A nanobody against a Poribacteria aspartic protease

A helical glutamate, paired with two binder arginines at once, marked the site where a nanobody met its target, a clan AA aspartic protease from a Poribacteria bacterium. Every structure and outcome described here was computed, and none was measured in an assay.

Target sequence: MWNTIMITGKIRDERVAIIEIEVLGLNQRAKIEATVDTGFTGYLTLPEFLIDYLSLPQIGTRHTIIAHGSAVLLELYLAKVIWHGKERDIEILQTDKQPLIGMSLLRGSRLKDPELLEIGLCQD

Starting nanobody, numbered sequentially along the chain: QVQLVESGGGLVRTGGSLRLSCAASGSITSIDKTKWYRQAPGLQREWIATIRSSGRELYASSVEGRFTGSRENEETVYLYLNNLEPEDTAVYYCEVWDGETYRSYWGQGTQVTVSS

Predicted structure:
Amino acid sequence: MWNTIMITGKIRDERVAIIEIEVLGLNQRAKIEATVDTGFTGYLTLPEFLIDYLSLPQIGTRHTIIAHGSAVLLELYLAKVIWHGKERDIEILQTDKQPLIGMSLLRGSRLKDPELLEIGLCQD
Amino acid sequence: QVQLVESGGGLVRTGGSLRLSCAASGSITSIDKTKWYRQAPGLQREWIATIRSSGRELYASSVEGRFTGSRENEETVYLYLNNLEPEDTAVYYCEVWDGETYRSYWGQGTQVTVSS
């Protein structure tokens, strides 16, 4: 029972934390690999193909500072994800890079075993 | 008020081809992104293609290799439907985004019917 709310993943190349996350769209769902990036303050980034495949509704744009200090306008979408076994509404930023999980999604969770990449739900 | 007009639908035999167009009028200065969808009777709307002004093209697996988007000019885009099959029968819709305002607009749809 307790293990059904634990999120587990893997450490690739001894330095890249990756978890699988299920994203729910209008008619489709997809399980994707996303890299945990504690320097990303948002929820989740997705490439355009997945946003289109899942038919995620666009809710706006956001000015974002990217690598090298340049500001860009990124498209903003709405999605549901399965997080600790429950549906959660989150914002999606579109990028053409590997999906990232950021601190907004990790809020309320705690890394319980960094070597095995186990992420548990915080009890407050 | 901005209006989108899809056209080019019709009745065609299996294996045939059609060209759908989506033309914007009114206050849209340039089309940045066009998404094509279709809806068959009794089914939910399905995304099939995204065409960007940059030239980027994305297709759903159900149509990849048979459908091709292109941009005619700042206000008109096309979707070429080749090797059509009865399963492609649907109302086809375009959704476009203005490149300056990022507002989107929808057309009323154009019927494509593919006979055996």

That glutamate, the target's Glu48, belonged to an acidic patch with Asp52, Glu75 and Asp96. The nanobody faced it with Lys33 and Lys35 in CDR1 and Arg52 and Arg56 in CDR2, while its Trp47 and Leu58 rested against the target's Phe49. Each round altered the baseline, the best design up to that point.

In round 1, K35S+R56K+L58P rendered the modelled binder far less sticky toward the target. The binder's Lys35 had paired with target Asp52, its Arg56 with Glu48 and Asp96, and its Leu58 had lain against Glu48 and Phe49. The variant could not be placed reliably, and no single substitution could be blamed.

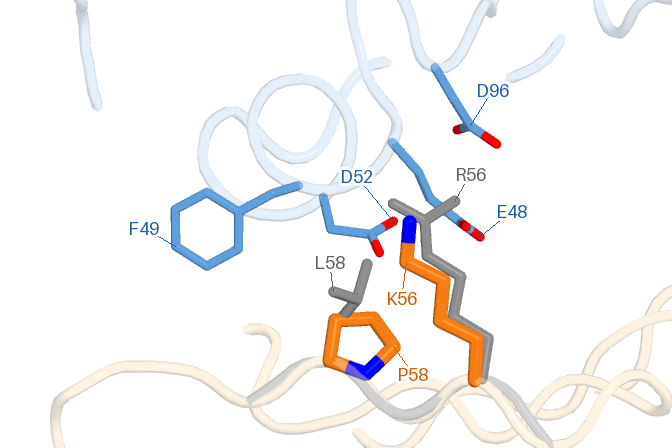
R56K and L58P on the earlier pose, with old side chains gray, new ones orange, and target Glu48, Phe49, Asp52 and Asp96 blue. Throughout, dashed lines are the polar contacts of just the one model drawn; the text follows the consensus of the predictions, so the two can differ.

Adding R52H in round 2 was predicted to weaken binding. Arginine had bridged the target's Glu48 and Glu75. Histidine, shorter and mostly neutral, probably could not do so, and the binding mode became uncertain.

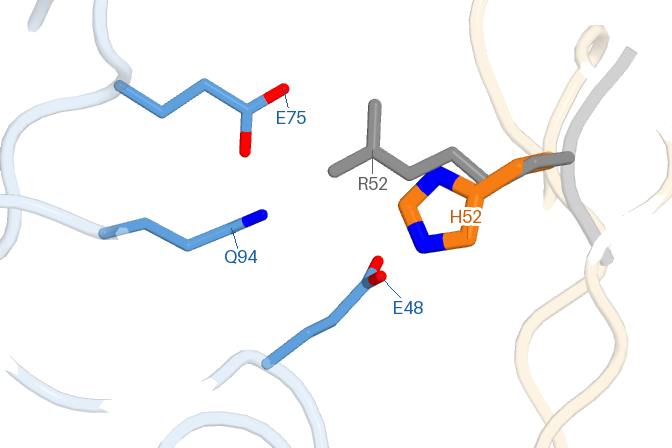
R52H on the earlier pose, with target Glu48, Glu75 and Gln94.

The T29S variant of round 3 was expected to bind more tightly, and became the baseline. Neither side chain at this CDR1 position touched the target consistently. In CDR3, the binder's Trp97 gained packing against target Pro57, and its Tyr102 against Gly60, suggesting an indirect effect.

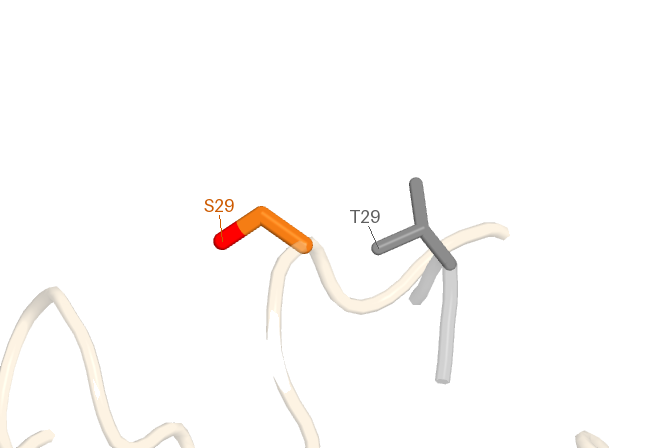
T29S, with the old binder laid onto the new pose.

With R56K+R103K+S104P in round 4, predicted binding deteriorated sharply, leaving no dependable model of the complex. Of the replaced residues, only Arg56 had steadily engaged the target, at Glu48 and Asp96. Proline may have distorted CDR3, but its effect was not isolated.

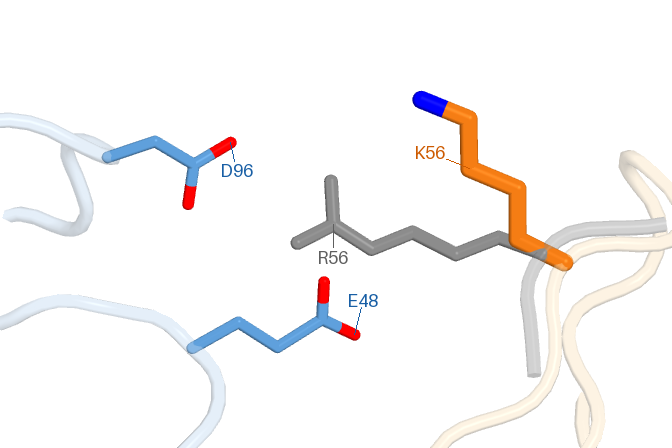
R56K on the earlier pose, with target Glu48 and Asp96.

For L58R in round 5, computed affinity declined steeply. Leucine had lain against the target's Glu48, and the arginine variant found no clear placement. Despite the nearby acid, a compact nonpolar side chain seemed to fit better.

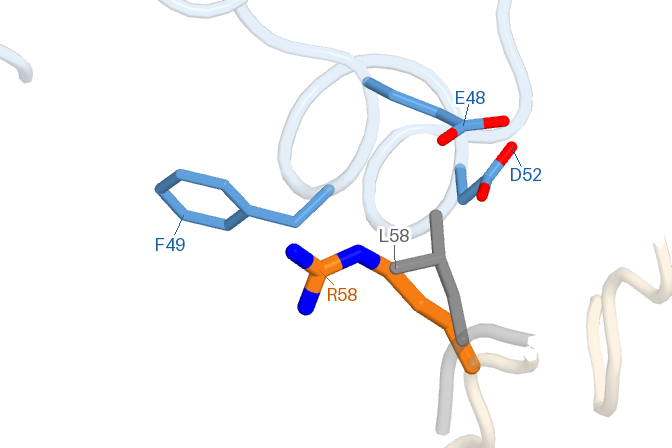
L58R with target Glu48, Phe49 and Asp52.

In round 6, Y59F made a roughly equivalent binder by prediction, and was not kept. This CDR2 tyrosine had only grazed the target's Phe49, and phenylalanine made no lasting contact, so the hydroxyl apparently mattered little.

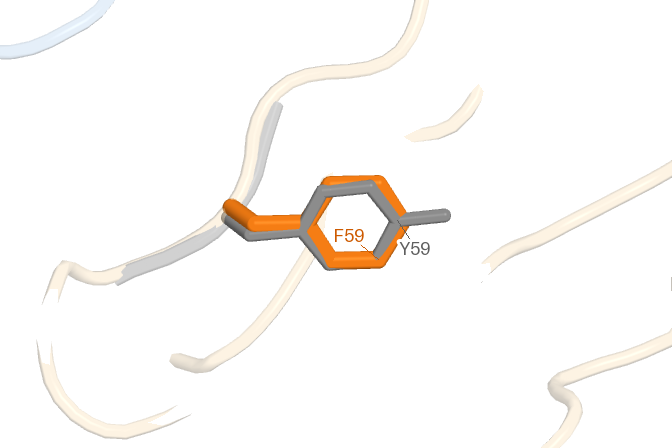
Y59F in the binder.

In round 7, D32G+T50E+R56H left the modelled binder much less sticky, with its position unresolved. Removing the binder's Asp32 might have eased repulsion from target Glu75. However, its Thr50, a hydrogen-bond partner of target Asp52, became an acid itself, and the arginine bridging target Glu48 and Asp96 was gone. Either change could have outweighed any relief.

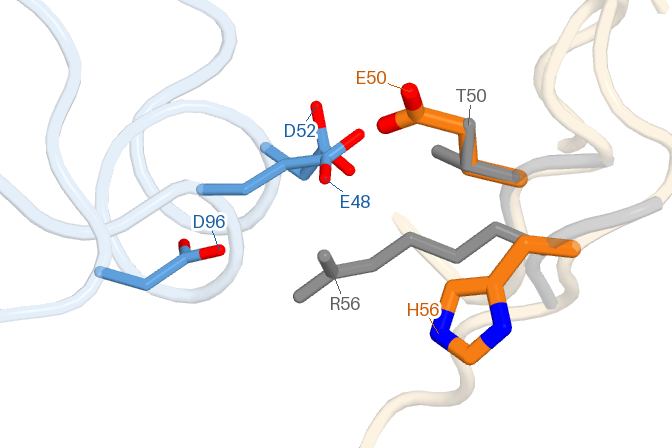
T50E and R56H on the earlier pose, with target Glu48, Asp52 and Asp96.

Adding R52K in round 8 was predicted to make binding far weaker. The charge remained, yet no trustworthy complex emerged. Spanning the target's Glu48 and Glu75 probably required arginine's reach and its broad guanidinium group, which can donate hydrogen bonds to two carboxylates at once.

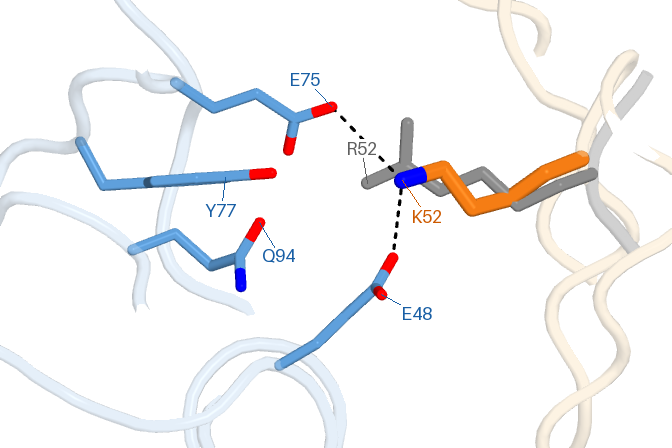
R52K with target Glu48, Glu75, Tyr77 and Gln94.

The K33H variant of round 9 was expected to bind far less tightly than the baseline. Lysine had donated hydrogen bonds to the target's Gln58 and Tyr77. A short, rigid imidazole plausibly missed both, although the model was too uncertain to show this.

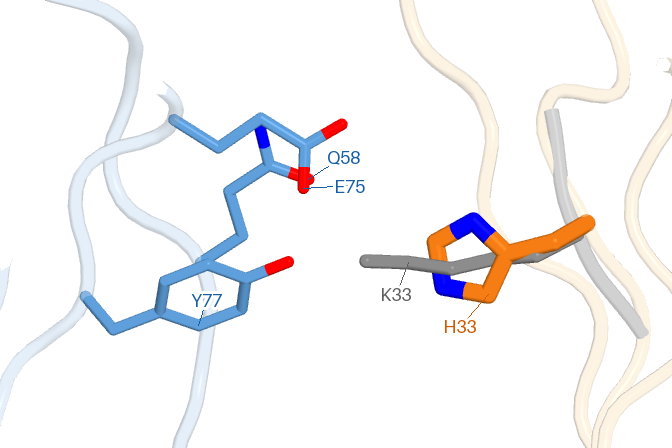
K33H on the earlier pose, with target Gln58, Glu75 and Tyr77.

With L58R+Y59R+Y102L in round 10, predicted binding deteriorated. The binder's Arg58 did form a salt bridge with target Glu48, but its Arg59 found no steady partner, and its Leu102 gave up tyrosine's packing against target Gln58 and Gly60. The binder's Trp47 and Trp97 also parted from target Phe49 and Pro57, respectively. The new ion pair apparently could not repay the lost packing.

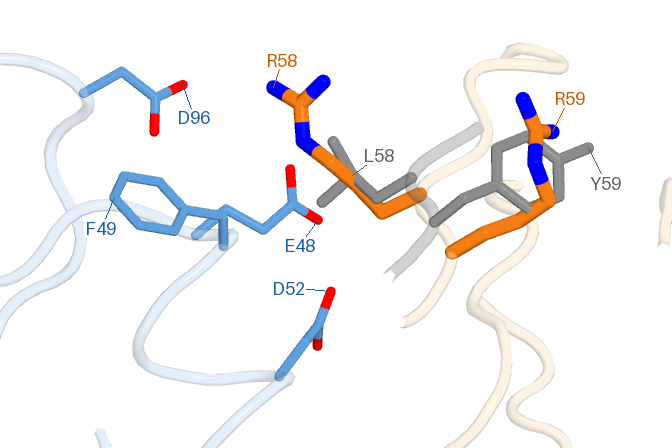
L58R and Y59R with target Glu48, Phe49, Asp52 and Asp96.

For K35R+R56K+E57R in round 11, computed affinity improved, and all three joined the baseline. The binder's Arg35 kept the salt bridge to target Asp52, packed against it, and added a hydrogen bond to the backbone of target Leu56. Its Lys56 held target Glu48 but not Asp96, while position 57 stayed out of steady contact. Elsewhere, the binder's Lys33 traded its bond to target Gln58 for salt bridges with Glu48 and Asp52, its Trp97 shifted from Pro57 to Ile59, and its Tyr102 left Gln58. This round alone could not apportion the credit.

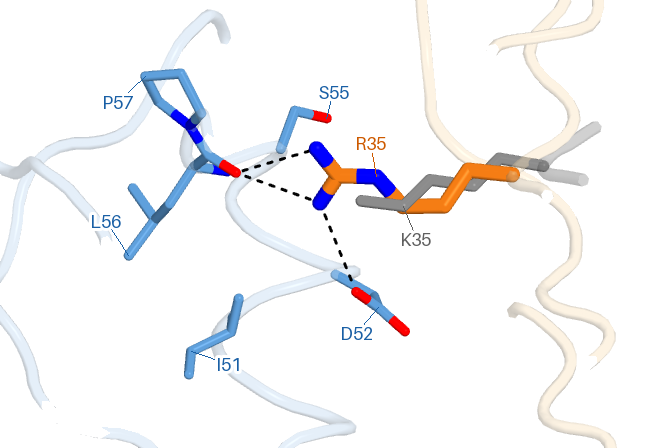
K35R with target Ile51, Asp52, Ser55, Leu56 and Pro57.

In round 12, W97S gave a binder predicted to be about equal to the baseline, and was not retained. Tryptophan's packing along target Gln58, Ile59 and Gly60 vanished, as did a backbone hydrogen bond between the binder's Arg45 and target Asn27. In possible compensation, the binder's Tyr102 settled against target Gln58 and Gly60, and its Tyr37 hydrogen-bonded to target Ser55.

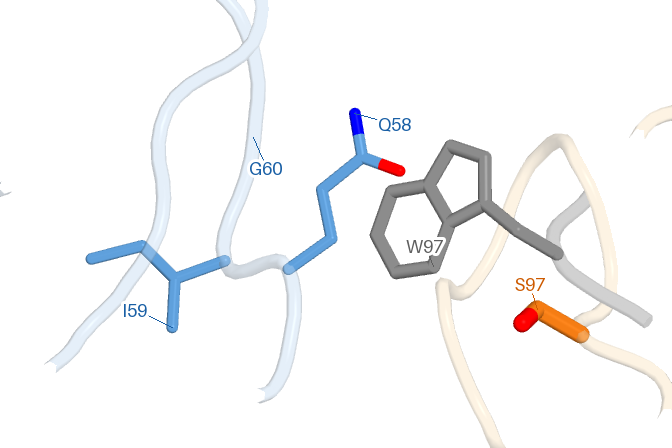
W97S with target Gln58, Ile59 and Gly60.

In round 13, the reversion R35K rendered the modelled binder less sticky. Lysine still paired with target Asp52 but lost the packing there and the bond to the Leu56 backbone, and the binder's Lys33 lost its salt bridges. This isolated a contribution from Arg35, which seemed both to make extra contacts and to organize a neighbor's.

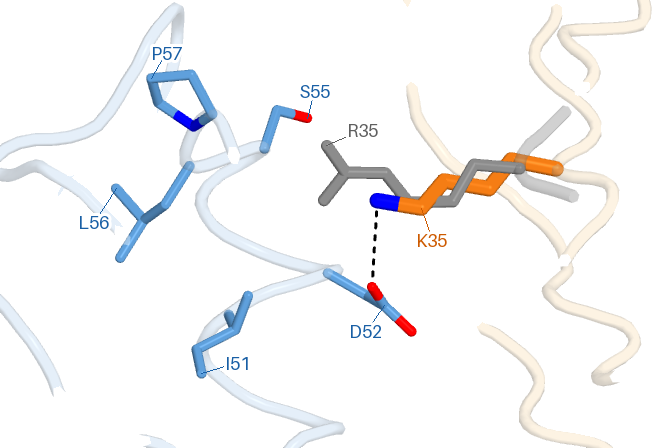
R35K with target Ile51, Asp52, Ser55, Leu56 and Pro57.

Adding R52N+L58N+Y59K in round 14 was predicted to weaken binding greatly. These CDR2 substitutions removed the side chains that had bridged target Glu48 and Glu75, leaned on Glu48 and brushed Phe49. No convincing arrangement remained from which to judge their separate effects.

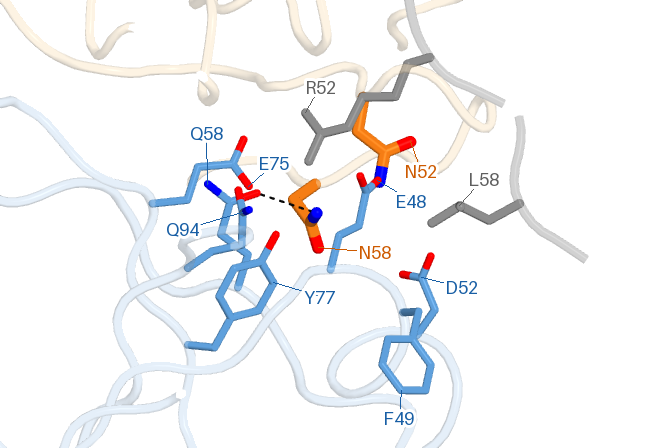
R52N and L58N amid target residues including Glu48, Phe49, Asp52 and Glu75.

The single R52N variant of round 15 was expected to bind far less tightly. Asparagine offered only a hydrogen bond to target Glu48 in place of arginine's salt bridges. The binder's Lys33 switched from target Asp52 to Glu75, and its Arg35 released the target's Leu56 backbone, suggesting that Arg52 had steadied the wider network.

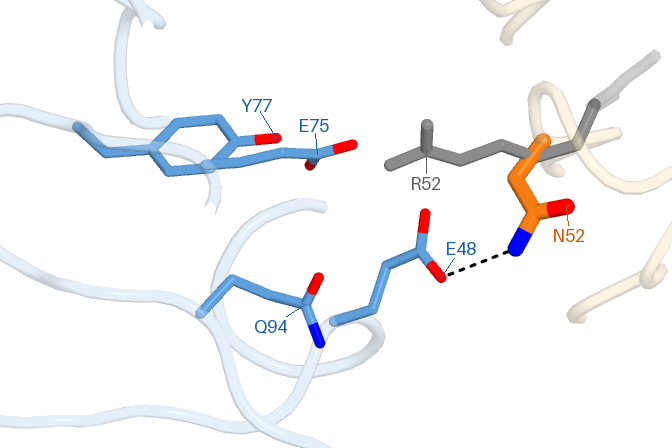
R52N with target Glu48, Glu75, Tyr77 and Gln94.

With W97E in round 16, predicted binding deteriorated severely, and the binder's placement became doubtful. Tryptophan had covered target Gln58 through Gly60. Since serine had been tolerated, the likelier cause was a carboxylate brought close to that uncharged stretch of an acidic site, rather than loss of the ring.

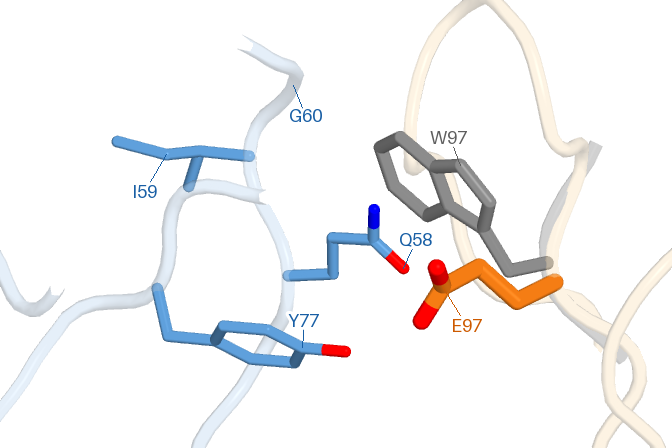
W97E on the earlier pose, with target Gln58, Ile59, Gly60 and Tyr77.

For R52W in round 17, computed affinity fell steeply, with no well-defined complex. The bulky, neutral indole presumably could not replace the salt bridges to target Glu48 and Glu75.

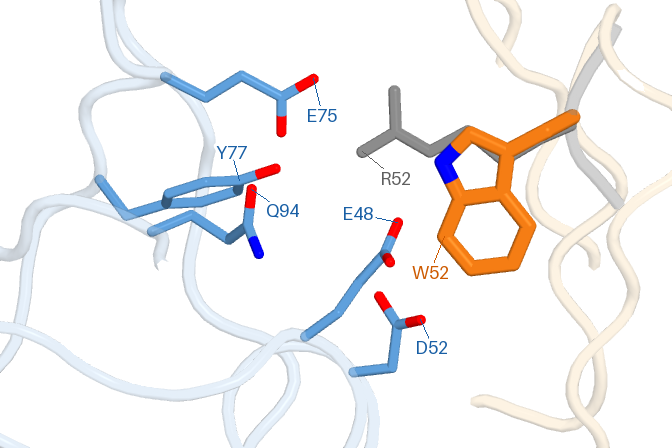
R52W on the earlier pose, with target Glu48, Asp52, Glu75, Tyr77 and Gln94.

In round 18, Y102E made a better binder by prediction, and was kept. Tyrosine had merely skimmed target Gly60, glutamate made no persistent contact, and the binder's Thr50 lost packing against target Asp52. The contacts did not explain the gain.

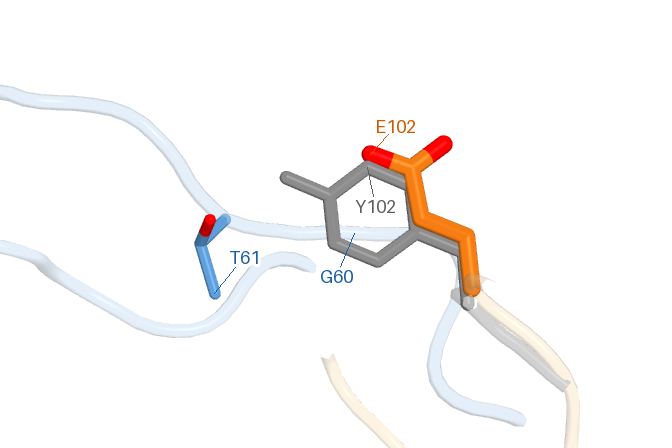
Y102E with target Gly60 and Thr61.

The best design overall carried T29S+K35R+R56K+E57R+Y102E and was predicted to bind far better than the starting nanobody, through a confidently modelled interface.

Final sequence: QVQLVESGGGLVRTGGSLRLSCAASGSISSIDKTRWYRQAPGLQREWIATIRSSGKRLYASSVEGRFTGSRENEETVYLYLNNLEPEDTAVYYCEVWDGETERSYWGQGTQVTVSS

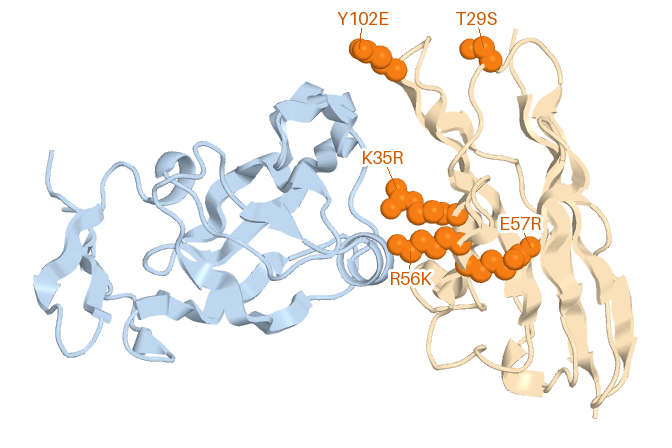
The final complex, with the target pale blue, the binder pale orange and the substituted side chains as orange spheres.

The predictions favored precisely placed positive charge against this target. The binder's position 52 needed arginine, which bridged target Glu48 and Glu75 and hydrogen-bonded to Gln94; even lysine could not stand in. Position 35 preferred arginine, reaching target Asp52 and the Leu56 backbone, and position 33 favored lysine over histidine, linking target Glu48, Asp52 and Tyr77. Either arginine or lysine served at position 56, the final lysine pairing with target Glu48 and Asp96.

Around these charges, the favored design kept Leu58 and Trp47 against target Phe49, Thr50 hydrogen-bonded to target Asp52, and framework Gln44 and Arg45 on target Asn27. Its Ser29 and Glu102 helped without steady contacts, and position 97 accepted tryptophan or serine. The predictions argued against glutamate at 97, against shortening or neutralizing the central basic side chains, and against trading the packing of Leu58 for one more positive charge.